Nanobody substitutions against an ArsR/SmtB family transcription factor

The target is a metalloregulator of the ArsR/SmtB transcription factor family from Bacillota, and the sequence used here may be just one domain of it. The binder, a nanobody (VHH), sits on a site made up of strand residues, an adjoining loop and helical stretches, including one near the C terminus.

Target sequence: MTEIYKALSDESRLRILNLLLQRELCVCEIEAVLSMSQTNVSRHLNKLRSAGIVGHSKKAQWVYYALNPEFVDQHPYLYQHLKEQLNKEPQFISDLDRLNSGKTQAELCASPATKLLKEKL

Starting nanobody: QVQLVETGGGLVQPGGSLRLSCTASGFTSDVNFLNWVRQAPGKGLEWLSGIWNNDGATAYADSVKGRFTISRDNAKNTLYLQMNSLQPDDTAVYFCAKVEYKLKEGYTEEVRVIWGQGTQVTVSS

Folding the sequences together gives this model.
Amino acid sequence: MTEIYKALSDESRLRILNLLLQRELCVCEIEAVLSMSQTNVSRHLNKLRSAGIVGHSKKAQWVYYALNPEFVDQHPYLYQHLKEQLNKEPQFISDLDRLNSGKTQAELCASPATKLLKEKL
Amino acid sequence: QVQLVETGGGLVQPGGSLRLSCTASGFTSDVNFLNWVRQAPGKGLEWLSGIWNNDGATAYADSVKGRFTISRDNAKNTLYLQMNSLQPDDTAVYFCAKVEYKLKEGYTEEVRVIWGQGTQVTVSS
């Protein structure tokens, strides 16, 4: 129980979690929607996964993250509270608007990938 | 191991068309985003278009939508850029570039970029 609350006590992790309440996502989609680095997103996802809040799966070489069904089953009131409360703040509303913009995974993931192409090494 | 070689550049008149090719050598099973990027004289790099090798999904910069078409021949490991309605401000060195996503231990993704040497496109009357 303590590990769950520690994992939830960070704004960036709550923003990531709010996206995953909508659907499964890969790291680059989360990067694009939240304007966060790959390293930062991966670090936060690992903390959520270690607390049992999110899980991951591999599909066609991509790693996708989703809410852990066991977390929802074991903590239904906490799950419902998160669903209801996170979308009351402007930042989280804006995040969902960006996620639901009608862009495909390929279109979302192009943005962080193209940032790497702004300078030749 | 992996190398990218562009061909198909040259001189073309305004309104003309040109098709660039980029041939990849080496083997990979990783997810890749294959791209065309250009650099006009005295300017920075401008991303134009990309295609994902796993599902063929494409993305375009607004500046080239409708004029440029990215495509790929997987059997030949070749990336194409069809450029139509070319104008003098399309004059640039055109590069292909590959963004590779590698999954490491513990499901941490590593990202790297591989660049071609570039090919010159000049649009002038």
């Amino acid at each position: 129980m303590t590990e769950i609350y520690k994992a939830l006590s960070d704004e960036s992790r709550l923003r990531i979690l709010n996206l995953l309440l909508q659907r499964e996502l890969c790291v680059c989609e989360i990067e694009a929607v939240l304007s966060m680095s790959q390293t930062n997103v991966s670090r936060h996802l690992n903390k959520l996964r270690s607390a049992g809040i999110v899980g991951h799966s591999k599909k066609a070489q991509w790693v996708y993250y989703a809410l852990n069904p066991e977390f929802v089953d074991q903590h239904p009131y906490l799950y419902q509270h998160l669903k209801e409360q996170l979308n009351k703040e402007p930042q989280f509303i804006s995040d969902l608007d960006r996620l639901n913009s009608g862009k495909t995974q390929a279109e979302l993931c192009a943005s962080p990938a193209t940032k790497l192409l702004k300078e030749k090494l | 191991q992996v190398q990218l070689v562009e061909t198909g550049g040259g001189l073309v008149q305004p309104g003309g068309s040109l098709r660039l090719s980029c041939t990849a050598s080496g083997f990979t099973s990783d997810v890749n985003f294959l791209n065309w990027v250009r650099q006009a004289p005295g300017k920075g790099l401008e991303w134009l278009s990309g295609i994902w090798n796993n599902d063929g999904a494409t993305a375009y910069a607004d500046s080239v939508k409708g004029r440029f078409t990215i495509s790929r021949d997987n059997a030949k490991n070749t990336l194409y850029l069809q450029m139509n309605s070319l104008q003098p401000d399309d004059t640039a060195v055109y590069f292909c570039a590959k963004v590779e996503y590698k999954l490491k231990e513990g499901y941490t993704e590593e990202v790297r970029v591989i660049w071609g040497q570039g090919t010159q496109v000049t649009v002038s009357s």

Numbering runs sequentially along each chain and follows no antibody scheme. All the structures and binding outcomes described here come from computation, and none has been measured.

At the start, the nanobody's CDR1 and CDR2 lie against target Q61 and W62 and the helical stretch from A106 to A113. Its framework covers the residues around target L117, while CDR3 reaches target Q38, H56, V63, L116 and L117. Each variant is made from, and compared with, the working design, meaning the best design up to that point.

1. A57->S, in CDR2, is predicted to be neutral. The alanine only grazes target A106, and serine does the same, with no new partner for its hydroxyl. Elsewhere, binder N54 settles against target W62, while framework residues L45 and F95 lose touch with target E119 and K120. Either small side chain seems acceptable at this edge of the interface, and the starting sequence remains the working design.

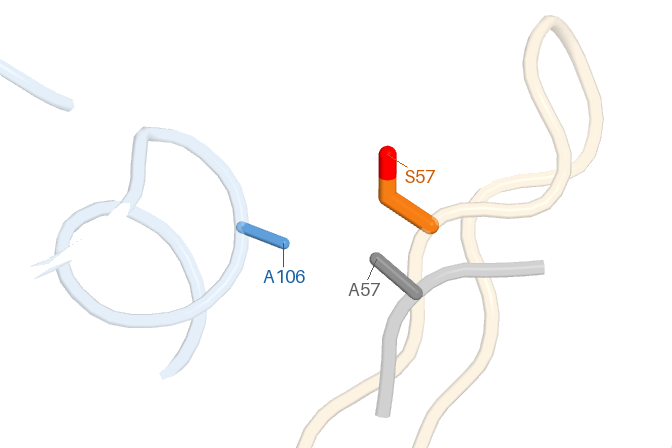
A57->S beside target A106, with the old side chain in gray, the new one in orange and the target in blue. Here and below, any dashes link polar atoms that lie close in one sampled model; only those that persist from model to model count as bonds in the text.

2. V111->Y, in CDR3, leaves computed binding about where it was. Valine rests on target L116. Tyrosine keeps that contact, reaches target Q38 and hydrogen bonds to target E31. A hydrogen bond to a carboxylate has to replace good bonds to water, which may be why the extra contacts bring no clear gain. V111 stays.

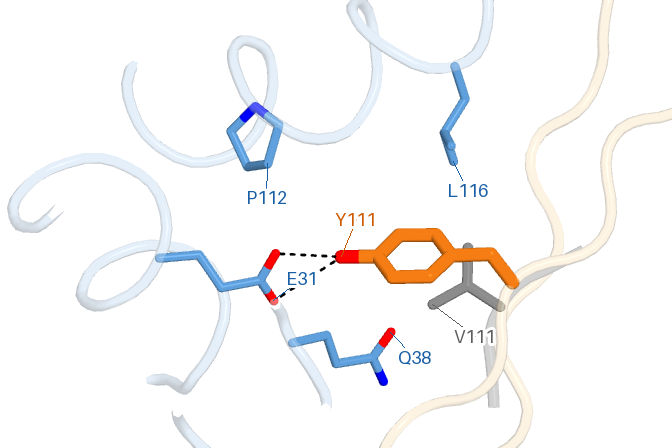
V111->Y with target E31, Q38, P112 and L116.

3. E110->P, in CDR3, is computed to be favorable. The glutamate has no lasting contact with the target, whereas the proline ring lies against target L116. More of the loop engages too: the backbone of binder G106 hydrogen bonds to target Y65, and binder T108 bonds to the backbone of target Q61 and leans on W62. Framework V37 loses its contact with target L117. Proline offers a nonpolar surface to the leucine and restricts its own backbone, so it plausibly helps through both packing and loop shape. P110 is carried forward.

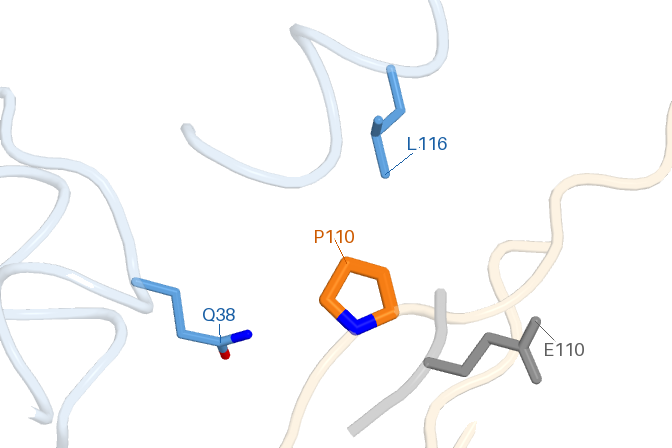
E110->P with target Q38 and L116, the previous binder superimposed on the new pose.

4. With F33->I, in CDR1, computed binding goes down. The phenyl ring spans target A110 and A113, about one helical turn apart, but isoleucine reaches only A110. Alanines leave a shallow surface on a helix, and a broad ring probably covers it better than a shorter, branched side chain. The working design keeps F33.

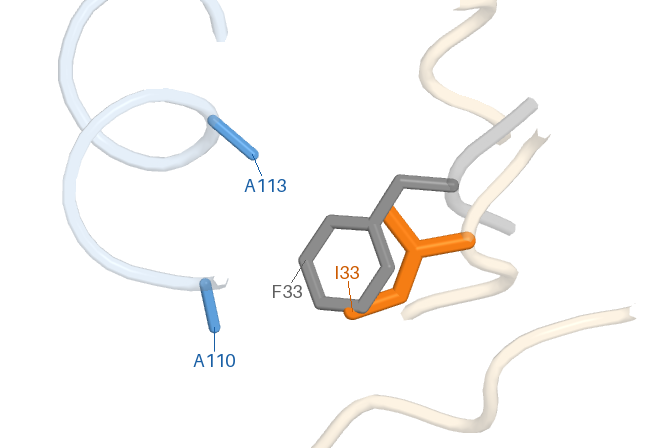
F33->I next to target A110 and A113.

5. L103->M, in CDR3, scores about level with the working design. Leucine now sits against target K58 and Q61, and methionine holds both while adding V63. Meanwhile binder W52 loses its hydrogen bond to the backbone of target A106. The gain and loss may offset each other, or the two similarly sized nonpolar side chains may simply do the same job. Leucine is retained.

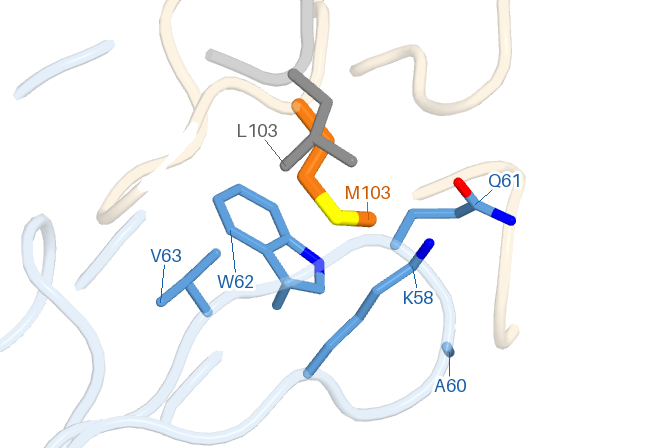
L103->M among target K58, A60, Q61, W62 and V63.

6. G106->Y, in CDR3, is expected to give a stronger binder. Glycine offers only a backbone hydrogen bond to target Y65. Tyrosine preserves it and lays its ring against target R49 and H56, whose flat side chain groups make good partners for an aromatic. Its neighbor, binder E105, gains hydrogen bonds to target H56 through both backbone and side chain, and binder L103 now meets target W62. The ring likely covers unused surface and steadies the loop along the target's strands. Y106 joins P110 in the working design.

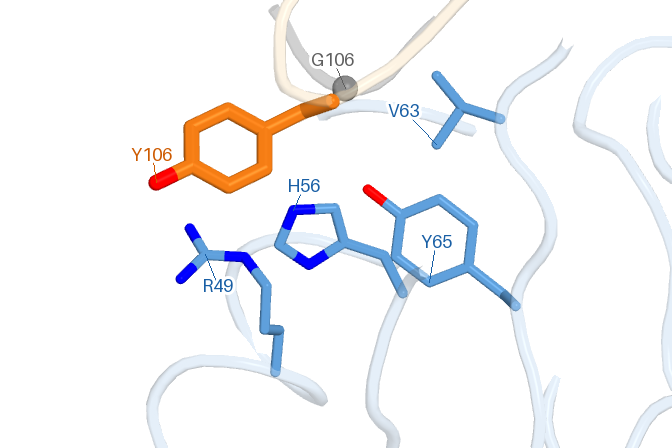
G106->Y with target R49, H56, V63 and Y65.

7. A59->V, in CDR2, makes no appreciable difference to predicted binding. Alanine touches target E107, and the larger valine also reaches A106 and A110. However, framework W47 gives up its own contact with target A110, so the valine may just be taking over surface that was already covered. The substitution is not kept.

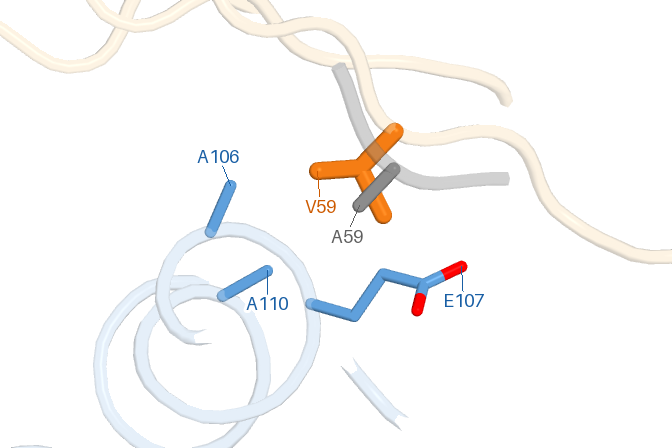
A59->V beside target A106, E107 and A110.

8. W52->L, in CDR2, is predicted to be strongly deleterious. Tryptophan bridges two parts of the site, touching target W62 on a strand and A106 and C109 on a helix, and it hydrogen bonds to the A106 backbone. Leucine still meets target W62 and A106 and picks up Q105, but it loses C109 and has no side chain donor for the bond. New contacts from binder L45, N54 and A59 do not compensate. The indole's breadth and its NH probably both matter, and W52 stays.

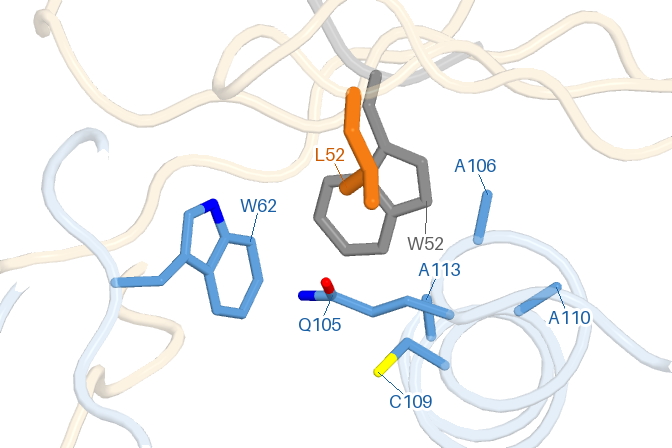
W52->L with target W62, Q105, A106, C109, A110 and A113.

9. R112->H, in CDR3, is computed to be neutral. Arginine only brushes target L121, the last residue of the chain, and histidine makes no persistent contact. There seems to be little here to lose or gain from the exchange, so the working design is unchanged.

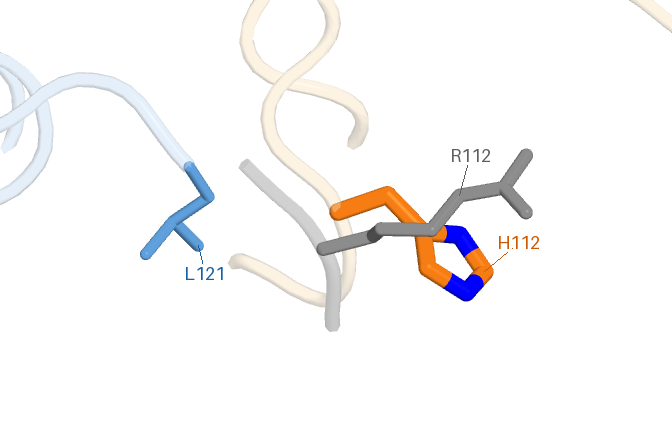
R112->H near target L121.

10. L103->D, in CDR3, sends computed binding sharply down. Leucine lies against target K58, Q61 and W62. Aspartate keeps Q61 and forms a salt bridge with K58, but leaves W62. At the same time, binder E105 loses its own salt bridge to target K58 and its hydrogen bonds to H56. The new carboxylate appears to compete with E105 for the lysine while removing the nonpolar surface that leucine or methionine supplies. A new salt bridge has to be weighed against what it displaces. L103 is kept.

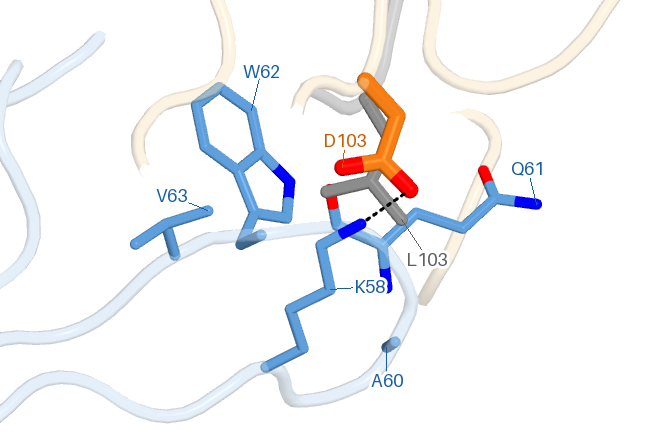
L103->D among target K58, A60, Q61, W62 and V63.

11. N54->L, in CDR2, is expected to bind about as well as the working design. Asparagine skims target W62, while leucine rests on target Q61, which also gains a hydrogen bond from binder D55. In exchange, binder V31 and Y101 come away from target W62, and binder L103 from target Q61. This looks like a reshuffling of contacts around one patch, and N54 remains.

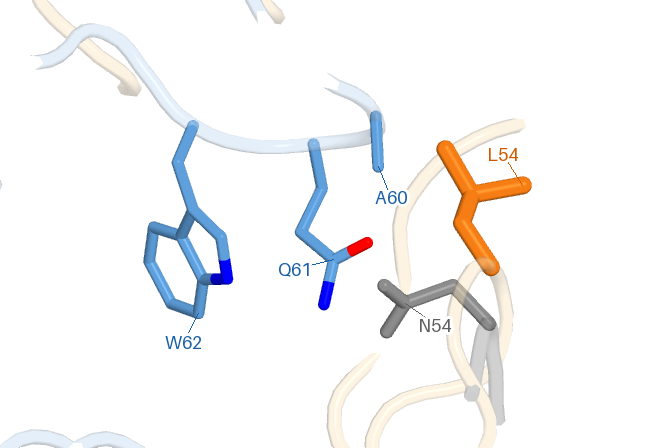
N54->L beside target A60, Q61 and W62.

12. P110->D, in CDR3, is computed to be highly unfavorable. The packing against target L116 disappears, and aspartate finds no stable partner. Along the loop, binder Y101 leaves target W62, binder Y107 leaves target S42, and binder E105 loses its backbone bond to target H56, although binder T108 gains one to target Q38. Both acidic residues seen at position 110 fare worse than proline, which supports the idea that it needs a nonpolar contact, a constrained backbone or both. Proline stays.

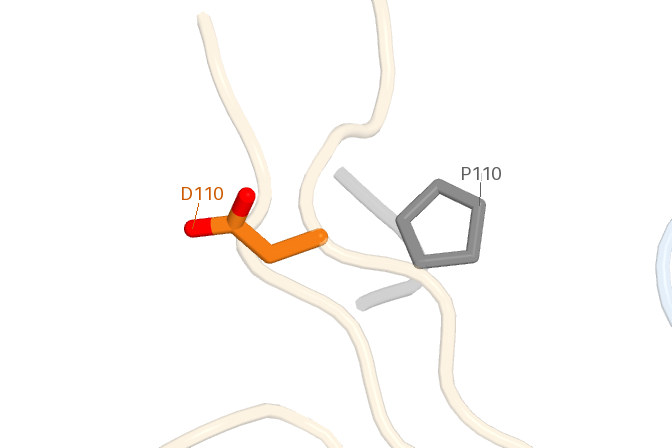
P110->D with the previous binder superimposed on the new pose and no target residue near enough to draw.

13. N35->Q, in CDR1, is predicted to be neutral. Both amides lie against target L117, and the longer glutamine also hydrogen bonds to target T114, as does binder W47 in this variant. Binder A97 replaces V99 against target L117, and binder Y107 slips off target S42. As at position 111, the added hydrogen bonds may only repay the cost of shedding water. N35 is retained.

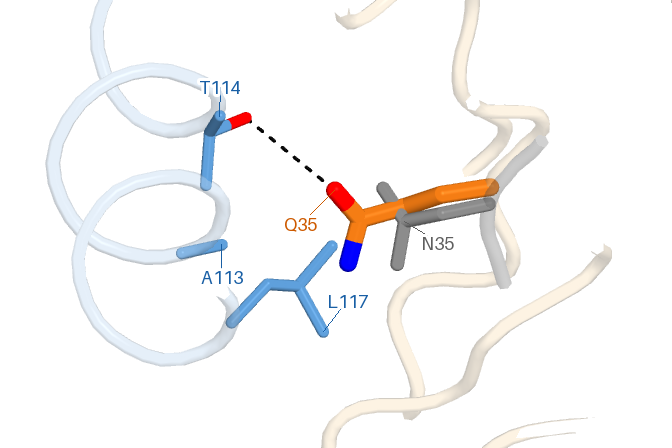
N35->Q with target A113, T114 and L117.

14. Y101->N, in CDR3, scores far below the working design. Tyrosine sits against target W62, a natural pairing of aromatic rings. With asparagine, the complex cannot be modelled reliably, so there are no new contacts to interpret. The large ring may support the interface or the shape of CDR3, but that is only an inference. Y101 stays.

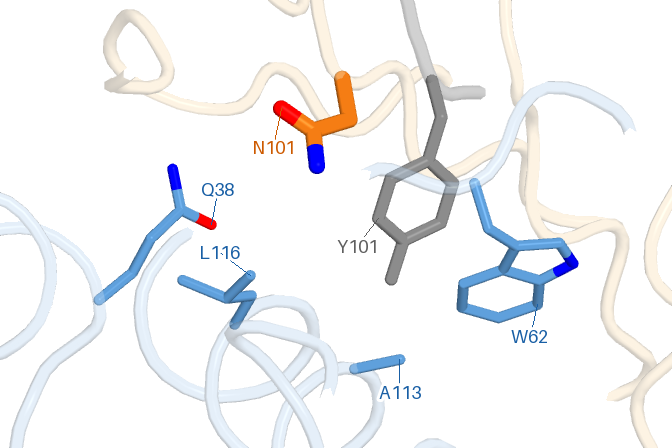
Y101->N with target Q38, W62, A113 and L116.

15. Y107->N, in CDR3, is predicted to be beneficial. Tyrosine touches target V27, Q38 and S42, and asparagine keeps only V27. Binder Y101 and L103 also lose contact with target W62, but binder T108 gains a hydrogen bond to the backbone of target V63. The smaller residue may let the loop settle better against the strand, though the contacts alone do not fully explain the improvement. N107 is carried forward with Y106 and P110.

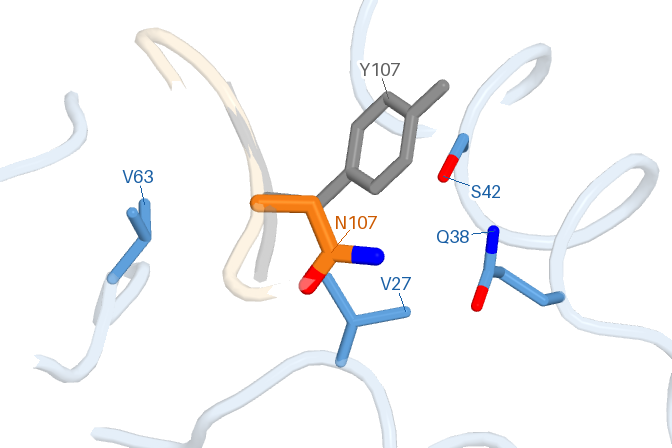
Y107->N with target V27, Q38, S42 and V63.

16. Y101->T, in CDR3, is expected to give a much weaker binder. In the current working design the tyrosine only just reaches target A113, and threonine has no sustained contact. Binder F33, L45 and W52 even gain contacts, with target T114, K120 and A113 respectively, so the interface does not account for the drop. Since asparagine also does badly here, the ring may act within the nanobody, perhaps by propping up CDR3. Tyrosine is kept.

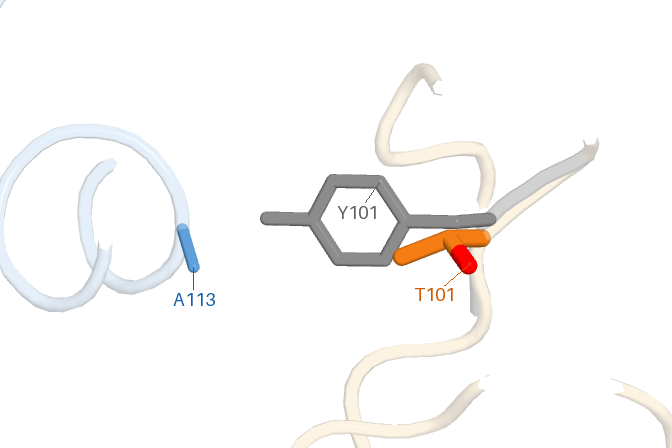
Y101->T near target A113.

17. With F33->P, in CDR1, computed binding falls steeply. Phenylalanine covers target A110 and A113, and proline holds on to neither. Binder V31 also leaves target W62, and binder W52 loses its bond to the target A106 backbone, while binder Y101 regains target W62. Proline lacks both the ring's reach and a backbone NH, so it may distort the neighborhood as well as uncover the helix. That would fit a larger penalty than isoleucine incurs. F33 remains.

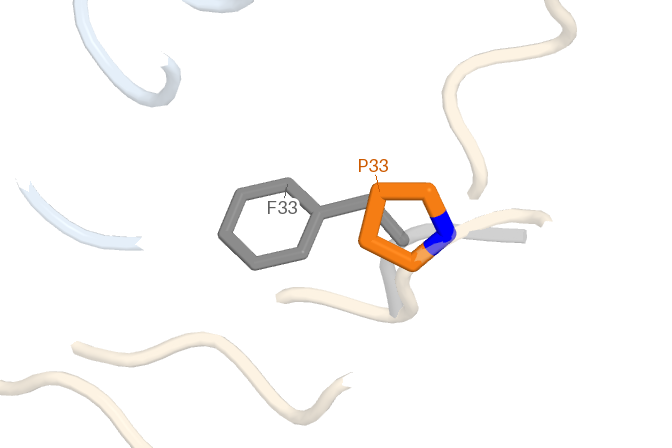
F33->P with the previous binder overlaid on the new pose and no target residue close enough to show.

The best design overall is that of variant 15, which carries G106->Y/Y107->N/E110->P. It is predicted to bind far better than the starting nanobody, and its interface is modelled with confidence.

Final nanobody: QVQLVETGGGLVQPGGSLRLSCTASGFTSDVNFLNWVRQAPGKGLEWLSGIWNNDGATAYADSVKGRFTISRDNAKNTLYLQMNSLQPDDTAVYFCAKVEYKLKEYNTEPVRVIWGQGTQVTVSS

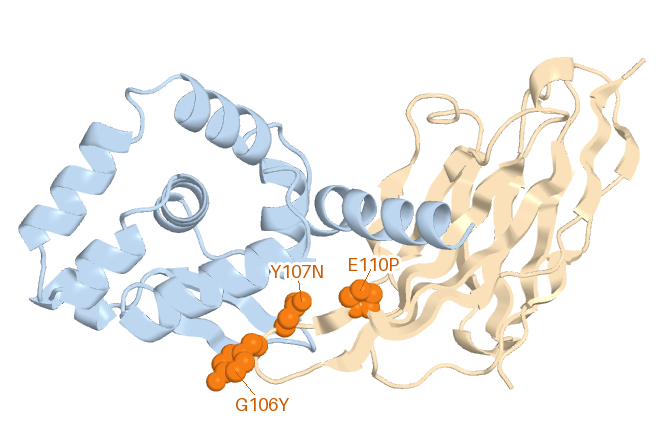
The whole final complex, with the target in pale blue, the binder in pale orange and the side chains that differ from the start as orange spheres.

The predictions favor a binder that covers the target's C-terminal helical surface with broad side chains: binder F33 over target A110 and A113, and binder W52 bridging target A106 and C109 to W62. Framework W47 and W115 extend that cover to target T114 and L117, though neither is varied here. In CDR3, they favor a nonpolar residue at 103 beside target K58 and Q61, tyrosine at 106 against target R49 and H56, asparagine over tyrosine at 107, and proline at 110 on target L116. Binder E105 and T108 then supply polar links to the target's strands and loop. Binder Y101 is worth preserving even though it makes little direct contact.

The changes to avoid, by these predictions, are smaller nonaromatic residues at binder positions 33, 52 and 101, and acidic residues at 103 or 110. The substitutions tried at 35, 54, 57, 59, 111 and 112 leave computed binding about the same, even where they add contacts.